Substitutions in a minibinder against a TetR family regulator

The target was a TetR family transcriptional regulator from Pseudomonadota.

Target sequence: MVRYAHAKEDKEARRDDILGAALCLFLQDTRHLPTVARIAAKAGLAKGTVYLYFNTKEQIFAALLSREWDTLLMEVEASFAEPFEHKETPIARFIDRFAKFLASHPYFLRLDSIGYGQLEANLPTDEFWRFKEAFASALDQAGRTVDTSLALSAGTGLHLLIRSYALARGLWQTLDFPERLRNDTRFADHPLANIDFDAELRSALQEYWHGALTIPA

Starting sequence of the 93-residue binder: RRRRRVDDDDIEDAIRNLRRAFDDDDDDDDRRSRRDEREAARALLDVLRGASREQLDSLLSSIFQAIESGESDDFGVKLLSLLLRARRERRRR

A model of the two together, with the target as the first chain:
């Protein structure tokens, strides 16, 4: 019993070490996915040991991104499911926690962007389908919790969450200037230079959820 | 009265113990060093099970910041992986 439990823990710990090393390398160079060899070296593992868990860097990053989305979507679901204090609504709690998650995980939306490019291009069709299906299923579960919490018709919460994600994604991409533009002396006078992502996101979500829930269908 | 709440000193002590076990890599007894590290990692996870969401988020933010600033040593990778595991286990509460 003890030896079997230790072997399972060691396997899970090794998988976690691989994902942690991949994230560490990504945080240092967000423009390129590190190779399996670099991930193995960073994890202190032989390359062959990593291949027992993952065949490609795209599989590693799909697993990493899925884990990050699971964490965020469980936080979103909890925002609507948990009992709340005075002076707080589930919507206000969701907006605050969602924005705080992005602020404390500044890499997240850039990591998420690999799902639209490199993972889509390089994962086999069945694996990419499973990756997308896992995301959609978790989003649907969080959406049903929104429906229950706010007494909405079925499917409404899913659409509210998809649109909230789209706002975050679009604002991020619009305001994510490359360093060569940020370093140009003309950037200080650029109309978007003083727009803060966190403040824009909070305002956009507040306006969207208010409008969406006060406008009759 | 403490409701099984973990304070920051308990977490810092467990991290310090893990670093000590991680850094005490003795070339003459690799099995002993690996066993000690495994035990220290398990102890840290046990402590982190009592940590609040805010405590875990603060630790994660600190390690992300250290990594982004170029302070990515082998211990930092190990600590990150354990913190991410603790975060995953917490969502089951």
């Amino acid at each position: 019993m003890v030896r079997y439990a230790h072997a399972k823990e060691d396997k899970e710990a090794r998988r976690d070490d691989i994902l942690g090393a991949a994230l560490c390398l990504f945080l240092q160079d967000t423009r390129h996915l590190p190779t399996v060899a670099r991930i193995a070296a960073k994890a202190g593992l032989a390359k062959g040991t990593v291949y027992l868990y993952f065949n490609t860097k795209e599989q590693i990053f799909a697993a990493l991104l899925s884990r990050e989305w699971d964490t965020l979507l469980m936080e979103v679901e909890a925002s609507f499911a948990e009992p709340f204090e005075h002076k707080e609504t589930p919507i206000a709690r969701f907006i605050d926690r969602f924005a705080k998650f992005l602020a404390s995980h500044p890499y997240f939306l850039r990591l998420d962007s690999i799902g639209y490019g490199q993972l889509e291009a390089n994962l086999p069709t069945d694996e990419f389908w499973r990756f997308k299906e896992a995301f959609a299923s978790a989003l649907d579960q969080a959406g049903r919790t929104v429906d229950t919490s706010l007494a909405l018709s079925a499917g409404t919460g899913l659409h509210l969450l998809i649109r909230s994600y789209a706002l975050a994604r679009g604002l991020w991409q619009t305001l994510d200037f490359p360093e060569r533009l940020r370093n140009d002396t003309r950037f200080a006078d650029h109309p978007l230079a003083n727009i803060d992502f966190d403040a824009e996101l909070r305002s956009a979500l507040q306006e969207y959820w208010h409008g969406a829930l006060t406008i009759p269908a | 009265r403490r409701r099984r709440r973990v304070d920051d000193d308990d977490i810092e002590d467990a991290i310090r113990n893990l670093r000590r076990a991680f850094d005490d890599d003795d070339d003459d007894d690799d099995r002993r060093s690996r066993r000690d590290e495994r035990e220290a990692a398990r102890a840290l996870l046990d402590v982190l099970r009592g940590a609040s969401r805010e405590q875990l988020d603060s630790l994660l933010s600190s390690i992300f910041q250290a990594i982004e600033s170029g302070e990515s040593d082998d211990f930092g990778v190990k600590l990150l992986s354990l913190l991410l595991r603790a975060r995953r286990e917490r969502r089951r509460r």

All structures and binding outcomes described here were predicted from computer models of the binder with its target, and none was measured.

The first mutant, p.Leu84Met in the binder's fourth helix, left predicted binding essentially unchanged. Methionine is about as large and hydrophobic as leucine, though more flexible. Neither version could be placed reliably on the target, so there were no trustworthy contacts to compare. The starting design remained the parent sequence, the best design so far and the basis for the next mutant.

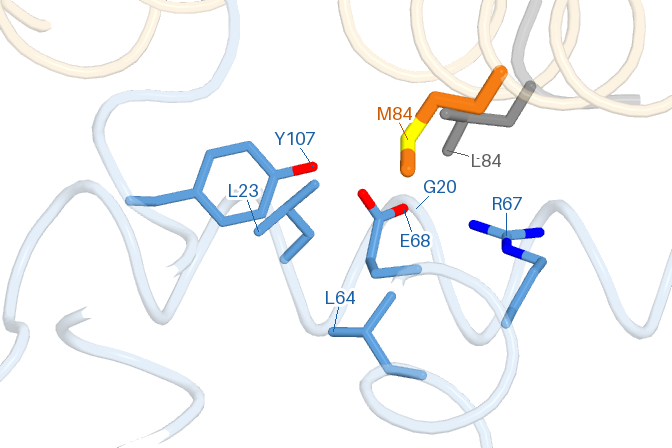
Position 84 in p.Leu84Met near target Leu23, Leu64, Arg67 and Tyr107, with the old side chain gray, the new one orange and target residues blue. Dashes in these pictures mark polar contacts in a single prediction; the discussion ignores those that don't recur across predictions.

In the third helix, p.Phe64Tyr was predicted to be advantageous. The binder now took up a defined position, with Tyr64 resting against target Leu27 and Pro106. An aromatic ring suits those nonpolar side chains, but phenylalanine has one too, and the contacts did not reveal what the added hydroxyl contributed. This mutant became the parent sequence.

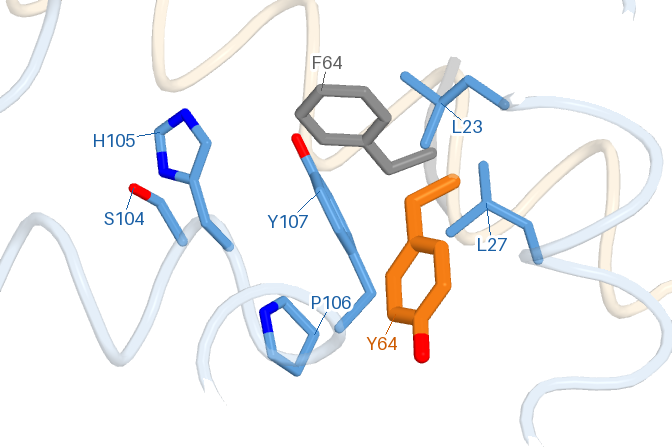
The p.Phe64Tyr substitution beside target Leu27, His105, Pro106 and Tyr107.

The p.Arg90Gln mutant was a poorer predicted binder. Arg90, in the fourth helix, had only grazed target Met74, yet with glutamine there the placement of the binder became uncertain again. So slight a contact hardly explained the result, although the loss of a positive charge may have mattered. Arg90 was kept.

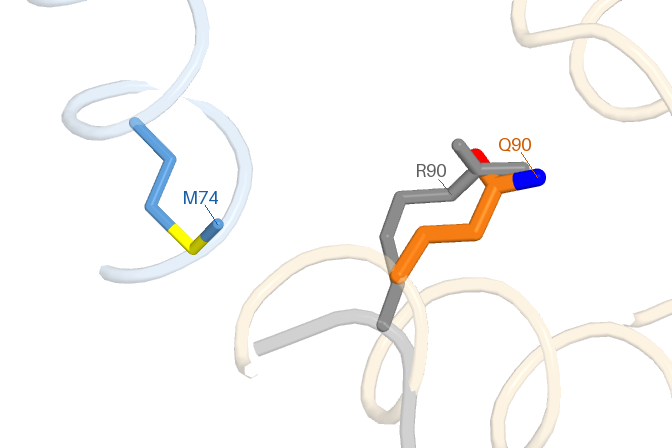
The p.Arg90Gln substitution next to target Met74.

With p.Ser61Tyr, predicted binding was greatly improved. The small serine in the third helix had scarcely reached target Ser104, whereas tyrosine lay against both Ser104 and Pro106. Aromatic rings often stack well on proline, and the larger side chain probably covered surface that serine had left bare. Binder Arg53 lost its contact with target Glu75, but the net result was favorable, and Tyr61 joined Tyr64 in the parent sequence.

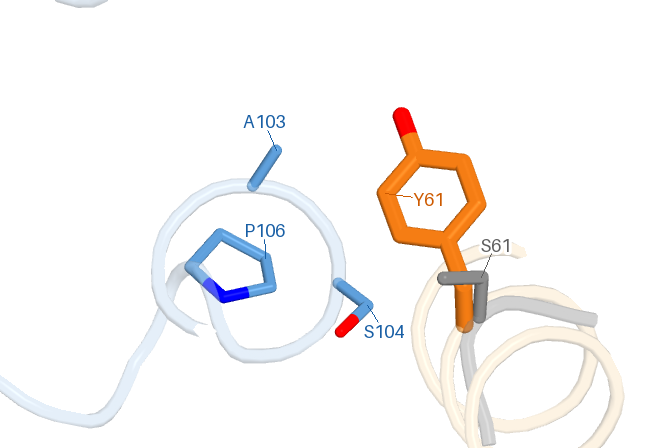
The p.Ser61Tyr substitution beside target Ala103, Ser104 and Pro106.

The p.Leu80Phe substitution was predicted to be severely damaging. Leu80, in the fourth helix, had nestled against target Gly20, Leu23 and Cys24, and the mutant had no dependable binding position. Glycine's lack of a side chain lets a neighboring helix come close, and a rigid phenyl ring was probably too bulky for the space that leucine filled. The parent sequence stood.

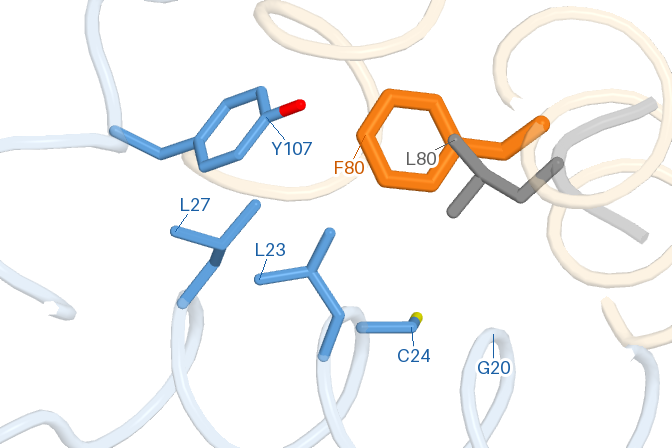
The p.Leu80Phe substitution among target Gly20, Leu23, Cys24 and Leu27.

Near the end of the fourth helix, p.Arg91Leu sharply reduced predicted binding. Arg91 had lain against target Asp70 and Met74, close to the like-charged Arg67, while leucine touched Thr71, Met74 and Glu75. Elsewhere, binder Tyr64 exchanged target Pro106 for His105 and a hydrogen bond to Tyr107, binder Leu60 lost His105 and Tyr107, and binder Lys78 formed a salt bridge with target Asp17. Leucine may have favored a rearrangement that cost more than it gained. It was not retained.

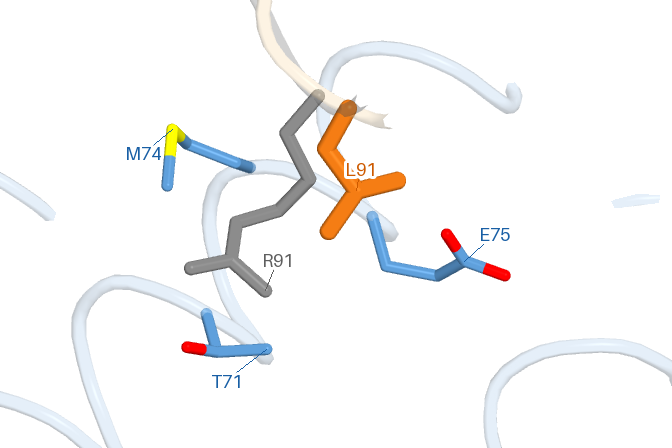
The p.Arg91Leu substitution near target Thr71, Met74 and Glu75, with the old binder superimposed on the new pose.

The charge reversal p.Arg88Glu gave a much poorer predicted binder. From the fourth helix, Arg88 had formed salt bridges with target Glu9, Glu12 and Asp16. Glutamate, presumably repelled by this acidic cluster, only brushed target Arg67. The binder shifted, separating its Leu60 from target His105 and Tyr107 and its Asp74 from target Lys42. New contacts from binder Tyr64, Glu68 and Lys78 did not compensate, and Arg88 stayed.

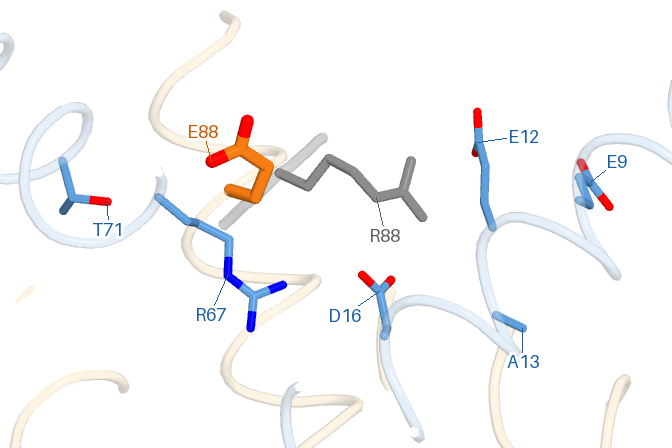
The p.Arg88Glu substitution facing target Glu9, Glu12, Asp16 and Arg67.

Predicted binding fell steeply with p.Ser81Asp. Ser81, in the fourth helix, had made a hydrogen bond to target Asp17, and the mutant could not be positioned with any certainty. Aspartate cannot normally donate that bond, and it would bring a negative charge up to target Asp16 and Asp17, both plausible reasons for the loss. Serine was retained.

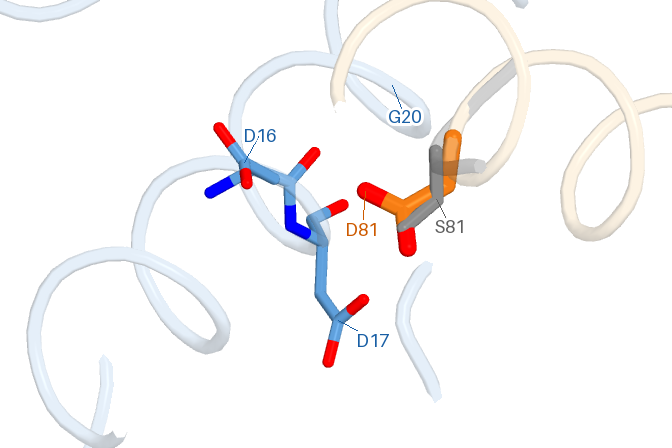
The p.Ser81Asp substitution near target Asp16, Asp17 and Gly20, with the mutant superimposed on the parent's pose.

The p.Ile67Gln substitution in the third helix was predicted to be damaging. Isoleucine had fitted against target Cys24, Leu27 and Gln28. Glutamine kept Leu27 and hydrogen-bonded to Gln28, but lost Cys24. Binder Ser72 also bonded to target Gln28, and binder Arg53 and Arg87 reached target Glu75 and His105, respectively. Exposed hydrogen bonds compete with water, so these gains were probably worth less than the original hydrophobic fit. The parent sequence kept Ile67.

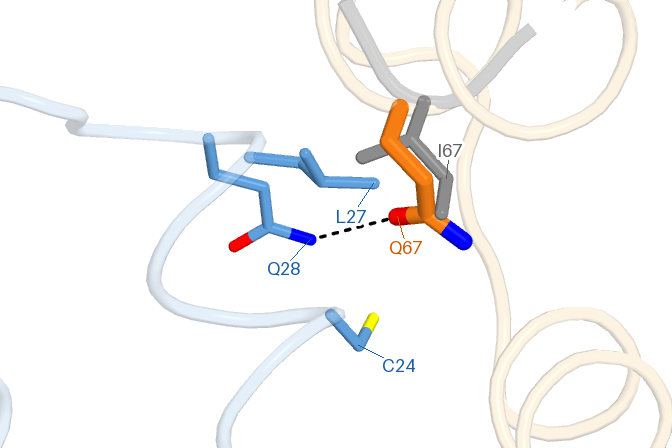
The p.Ile67Gln substitution beside target Cys24, Leu27 and Gln28.

The p.Val77Ala mutant was a better predicted binder. Valine, in the fourth helix, had touched target Ala21, Cys24 and Lys42, and alanine gave up Ala21. However, binder Ser81 added a hydrogen bond to the backbone of target Asp17, and binder Arg53 gained contact with target Glu75 and a salt bridge to Glu82. The smaller side chain may have let the helix sit more snugly, and alanine also favors helical structure more than valine does. Ala77 was carried forward in the parent sequence.

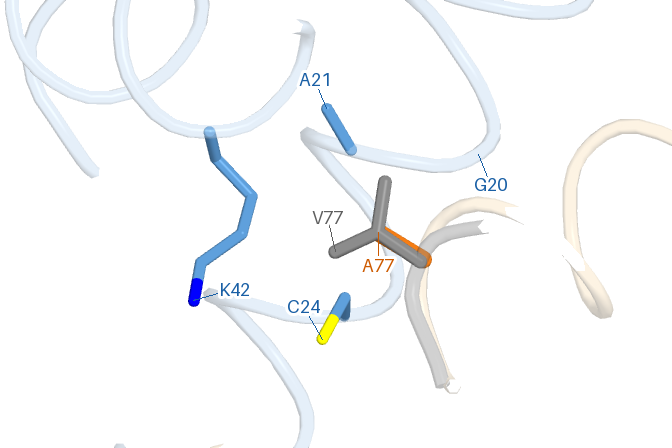
The p.Val77Ala substitution near target Gly20, Ala21, Cys24 and Lys42.

The p.Arg91Pro substitution was predicted to be tolerated. Arginine's contacts with target Asp70 and Met74 disappeared, and proline made no lasting ones. Proline disrupts helices, but so near the end of the chain there was probably little to disrupt. Arginine's contacts thus seemed dispensable, making their loss an unlikely explanation for the earlier leucine result. With no gain, the parent sequence stayed as it was.

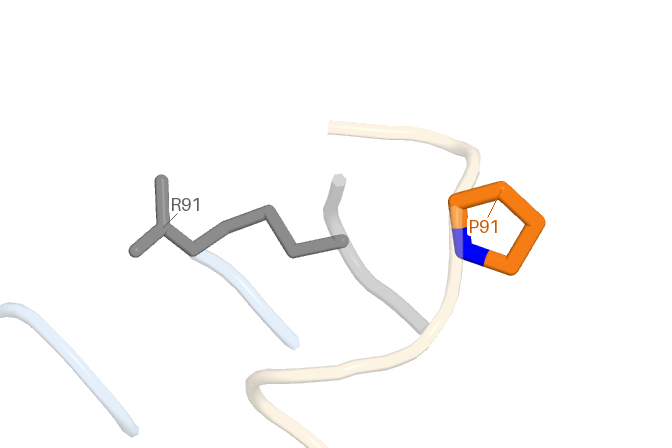
The p.Arg91Pro substitution, with the old binder superimposed on the new pose and no target residue close enough to draw.

For p.Ile63Thr, in the third helix, predicted binding was strongly reduced. Neither residue touched the target consistently, so direct contacts offered no explanation. Binder Tyr64 gained contacts with target His105 and Tyr107, while binder Arg53 lost Glu75 and Glu82 and binder Leu60 lost His105. Isoleucine may have supported the binder's own hydrophobic packing in a way that the smaller, polar threonine could not. Ile63 was kept.

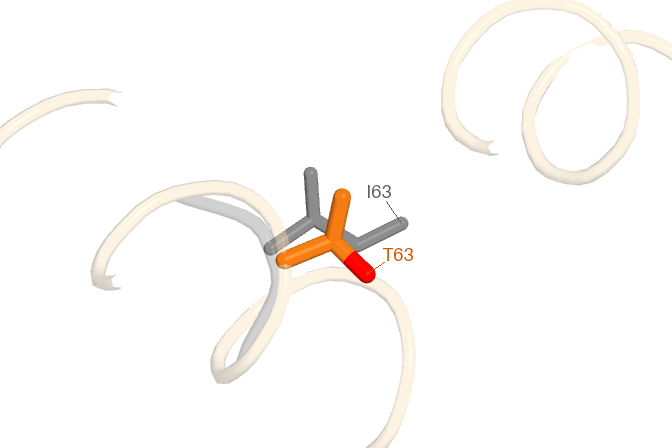
The p.Ile63Thr substitution, with no target residue close enough to draw.

In the loop before the fourth helix, p.Asp73Leu made no appreciable difference to predicted binding. Aspartate had lightly touched target Cys24 and Lys42, whereas leucine settled against Cys24 and Gln28. The added nonpolar contact may have been offset by the loss of a negative charge near the lysine. The substitution was not adopted.

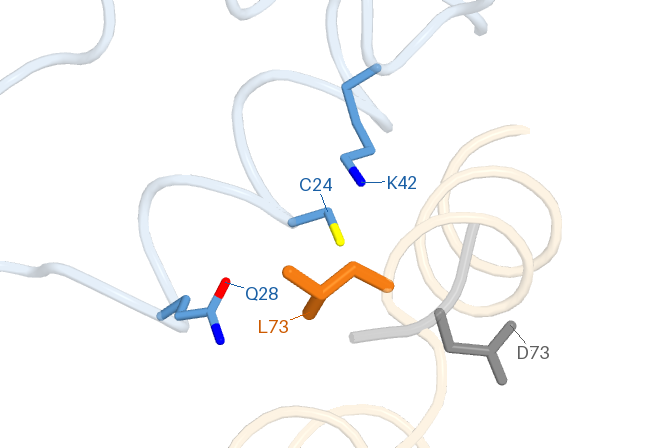
The p.Asp73Leu substitution near target Cys24, Gln28 and Lys42.

Introduced into the parent sequence that now carried Ala77, p.Leu80Phe again gave a far poorer predicted binder. Leucine's fit against target Gly20, Leu23 and Cys24 gave way to a complex with no reliable arrangement. Shrinking nearby binder residue 77 had apparently not made room for the ring, and Leu80 remained.

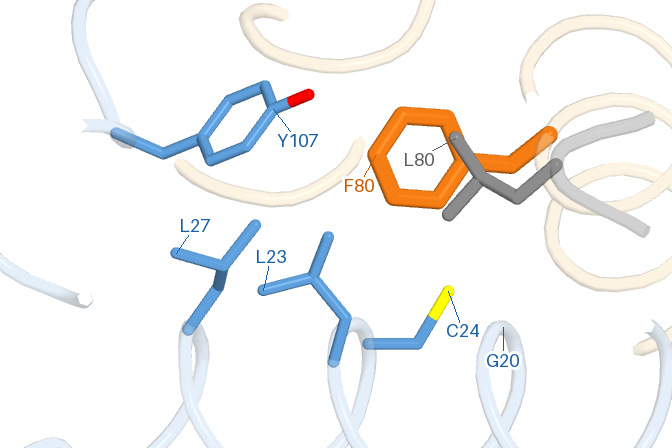
The p.Leu80Phe substitution in the Ala77 parent, near target Gly20, Leu23, Cys24 and Leu27.

Predicted binding was about the same after p.Arg91Lys. Like arginine, lysine lay against target Met74, and it formed a salt bridge with Asp70, while binder Arg53 lost its bridge to target Glu82. Together with the proline result, this suggested that position 91 could accept a positive charge without needing one. Arginine stayed in the parent sequence.

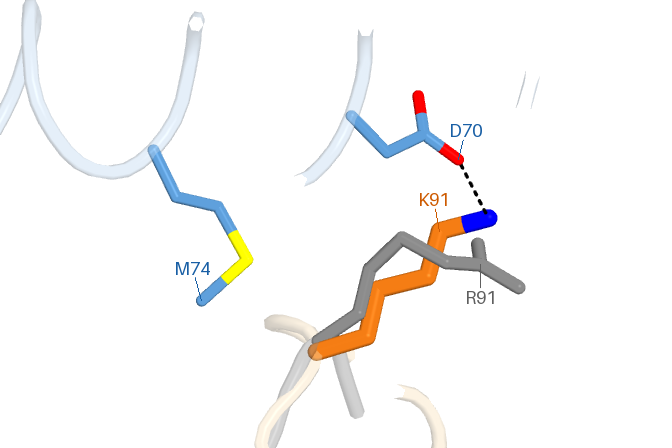
The p.Arg91Lys substitution beside target Asp70 and Met74.

The p.Ser81Tyr substitution was predicted to be highly damaging. Serine had been hydrogen-bonded to both the side chain and the backbone of target Asp17, and with tyrosine no credible placement emerged. Tyrosine has a hydroxyl too, but holds it much farther out on a bulky ring. Along with the aspartate result, this pointed to a tight site suited to a small, uncharged hydrogen-bond donor. Ser81 was kept.

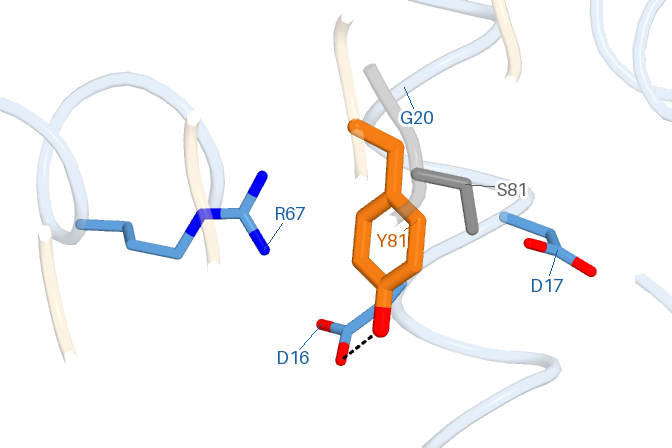
The p.Ser81Tyr substitution near target Asp16, Asp17, Gly20 and Arg67.

In the third helix, p.Asp57Glu reduced predicted binding substantially. Aspartate had rested against target Ser104 despite the like charge of nearby Glu75. The longer glutamate lost Ser104 and stayed near Glu75, so it may have kept the repulsion without the fit. Binder Arg53 lost its salt bridge to target Glu82, while binder Tyr64 gained contact with target Tyr107 and binder Arg87 paired with target Glu68. The contacts only partly explained so large an effect, and Asp57 was retained.

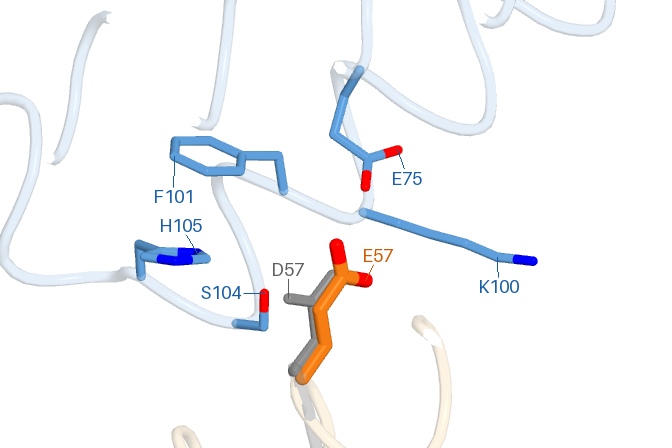
The p.Asp57Glu substitution near target Glu75, Lys100, Ser104 and His105.

The best design overall was p.Ser61Tyr + p.Phe64Tyr + p.Val77Ala. It was a far better predicted binder than the starting design, and its interface was modelled with confidence.

Final sequence: RRRRRVDDDDIEDAIRNLRRAFDDDDDDDDRRSRRDEREAARALLDVLRGASREQLDSLLYSIYQAIESGESDDFGAKLLSLLLRARRERRRR

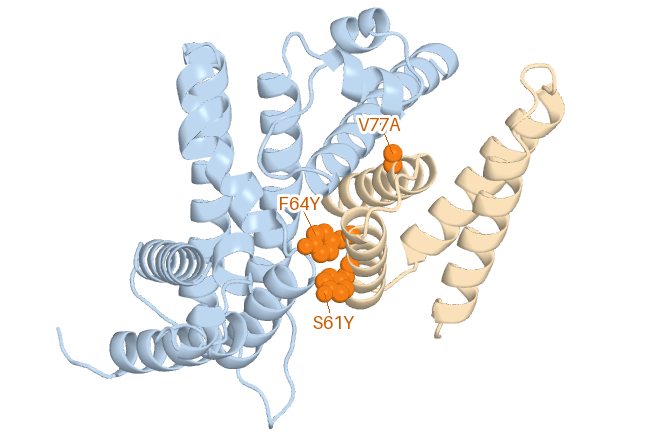
The final complex, with the target pale blue, the binder pale orange and the side chains that differ from the start as orange spheres.

For this target, the predictions favored a binder presenting complementary surfaces on its third and fourth helices. On the third, they favored tyrosines at 61 and 64 around target Pro106, hydrophobic Ile67 against target Cys24 and Leu27, the short Asp57 by target Ser104, and Ile63, probably as internal support. On the fourth, they favored a close fit along target residues 17 to 24, with small Ala77, aliphatic Leu80 and hydrogen-bonding Ser81, together with positive Arg88 facing target Glu9, Glu12 and Asp16.

Other modelled contacts came from positions that were never varied. Binder Leu60 lay against target His105 and Tyr107, and binder Arg87 hydrogen-bonded to His105. Salt bridges joined binder Arg53 to target Glu82, binder Asp74 to target Lys42, and binder Arg85 to target Glu9 and Asp16. Binder Leu84 touched target Leu19, but was varied only before a reliable complex existed.

The predictions disfavored aromatic bulk at binder positions 80 and 81, negative charge at 81 and 88, polar replacements at 63 and 67, glutamate at 57, glutamine at 90 and leucine at 91. Leucine at 73 and lysine or proline at 91 were tolerated but brought no predicted gain.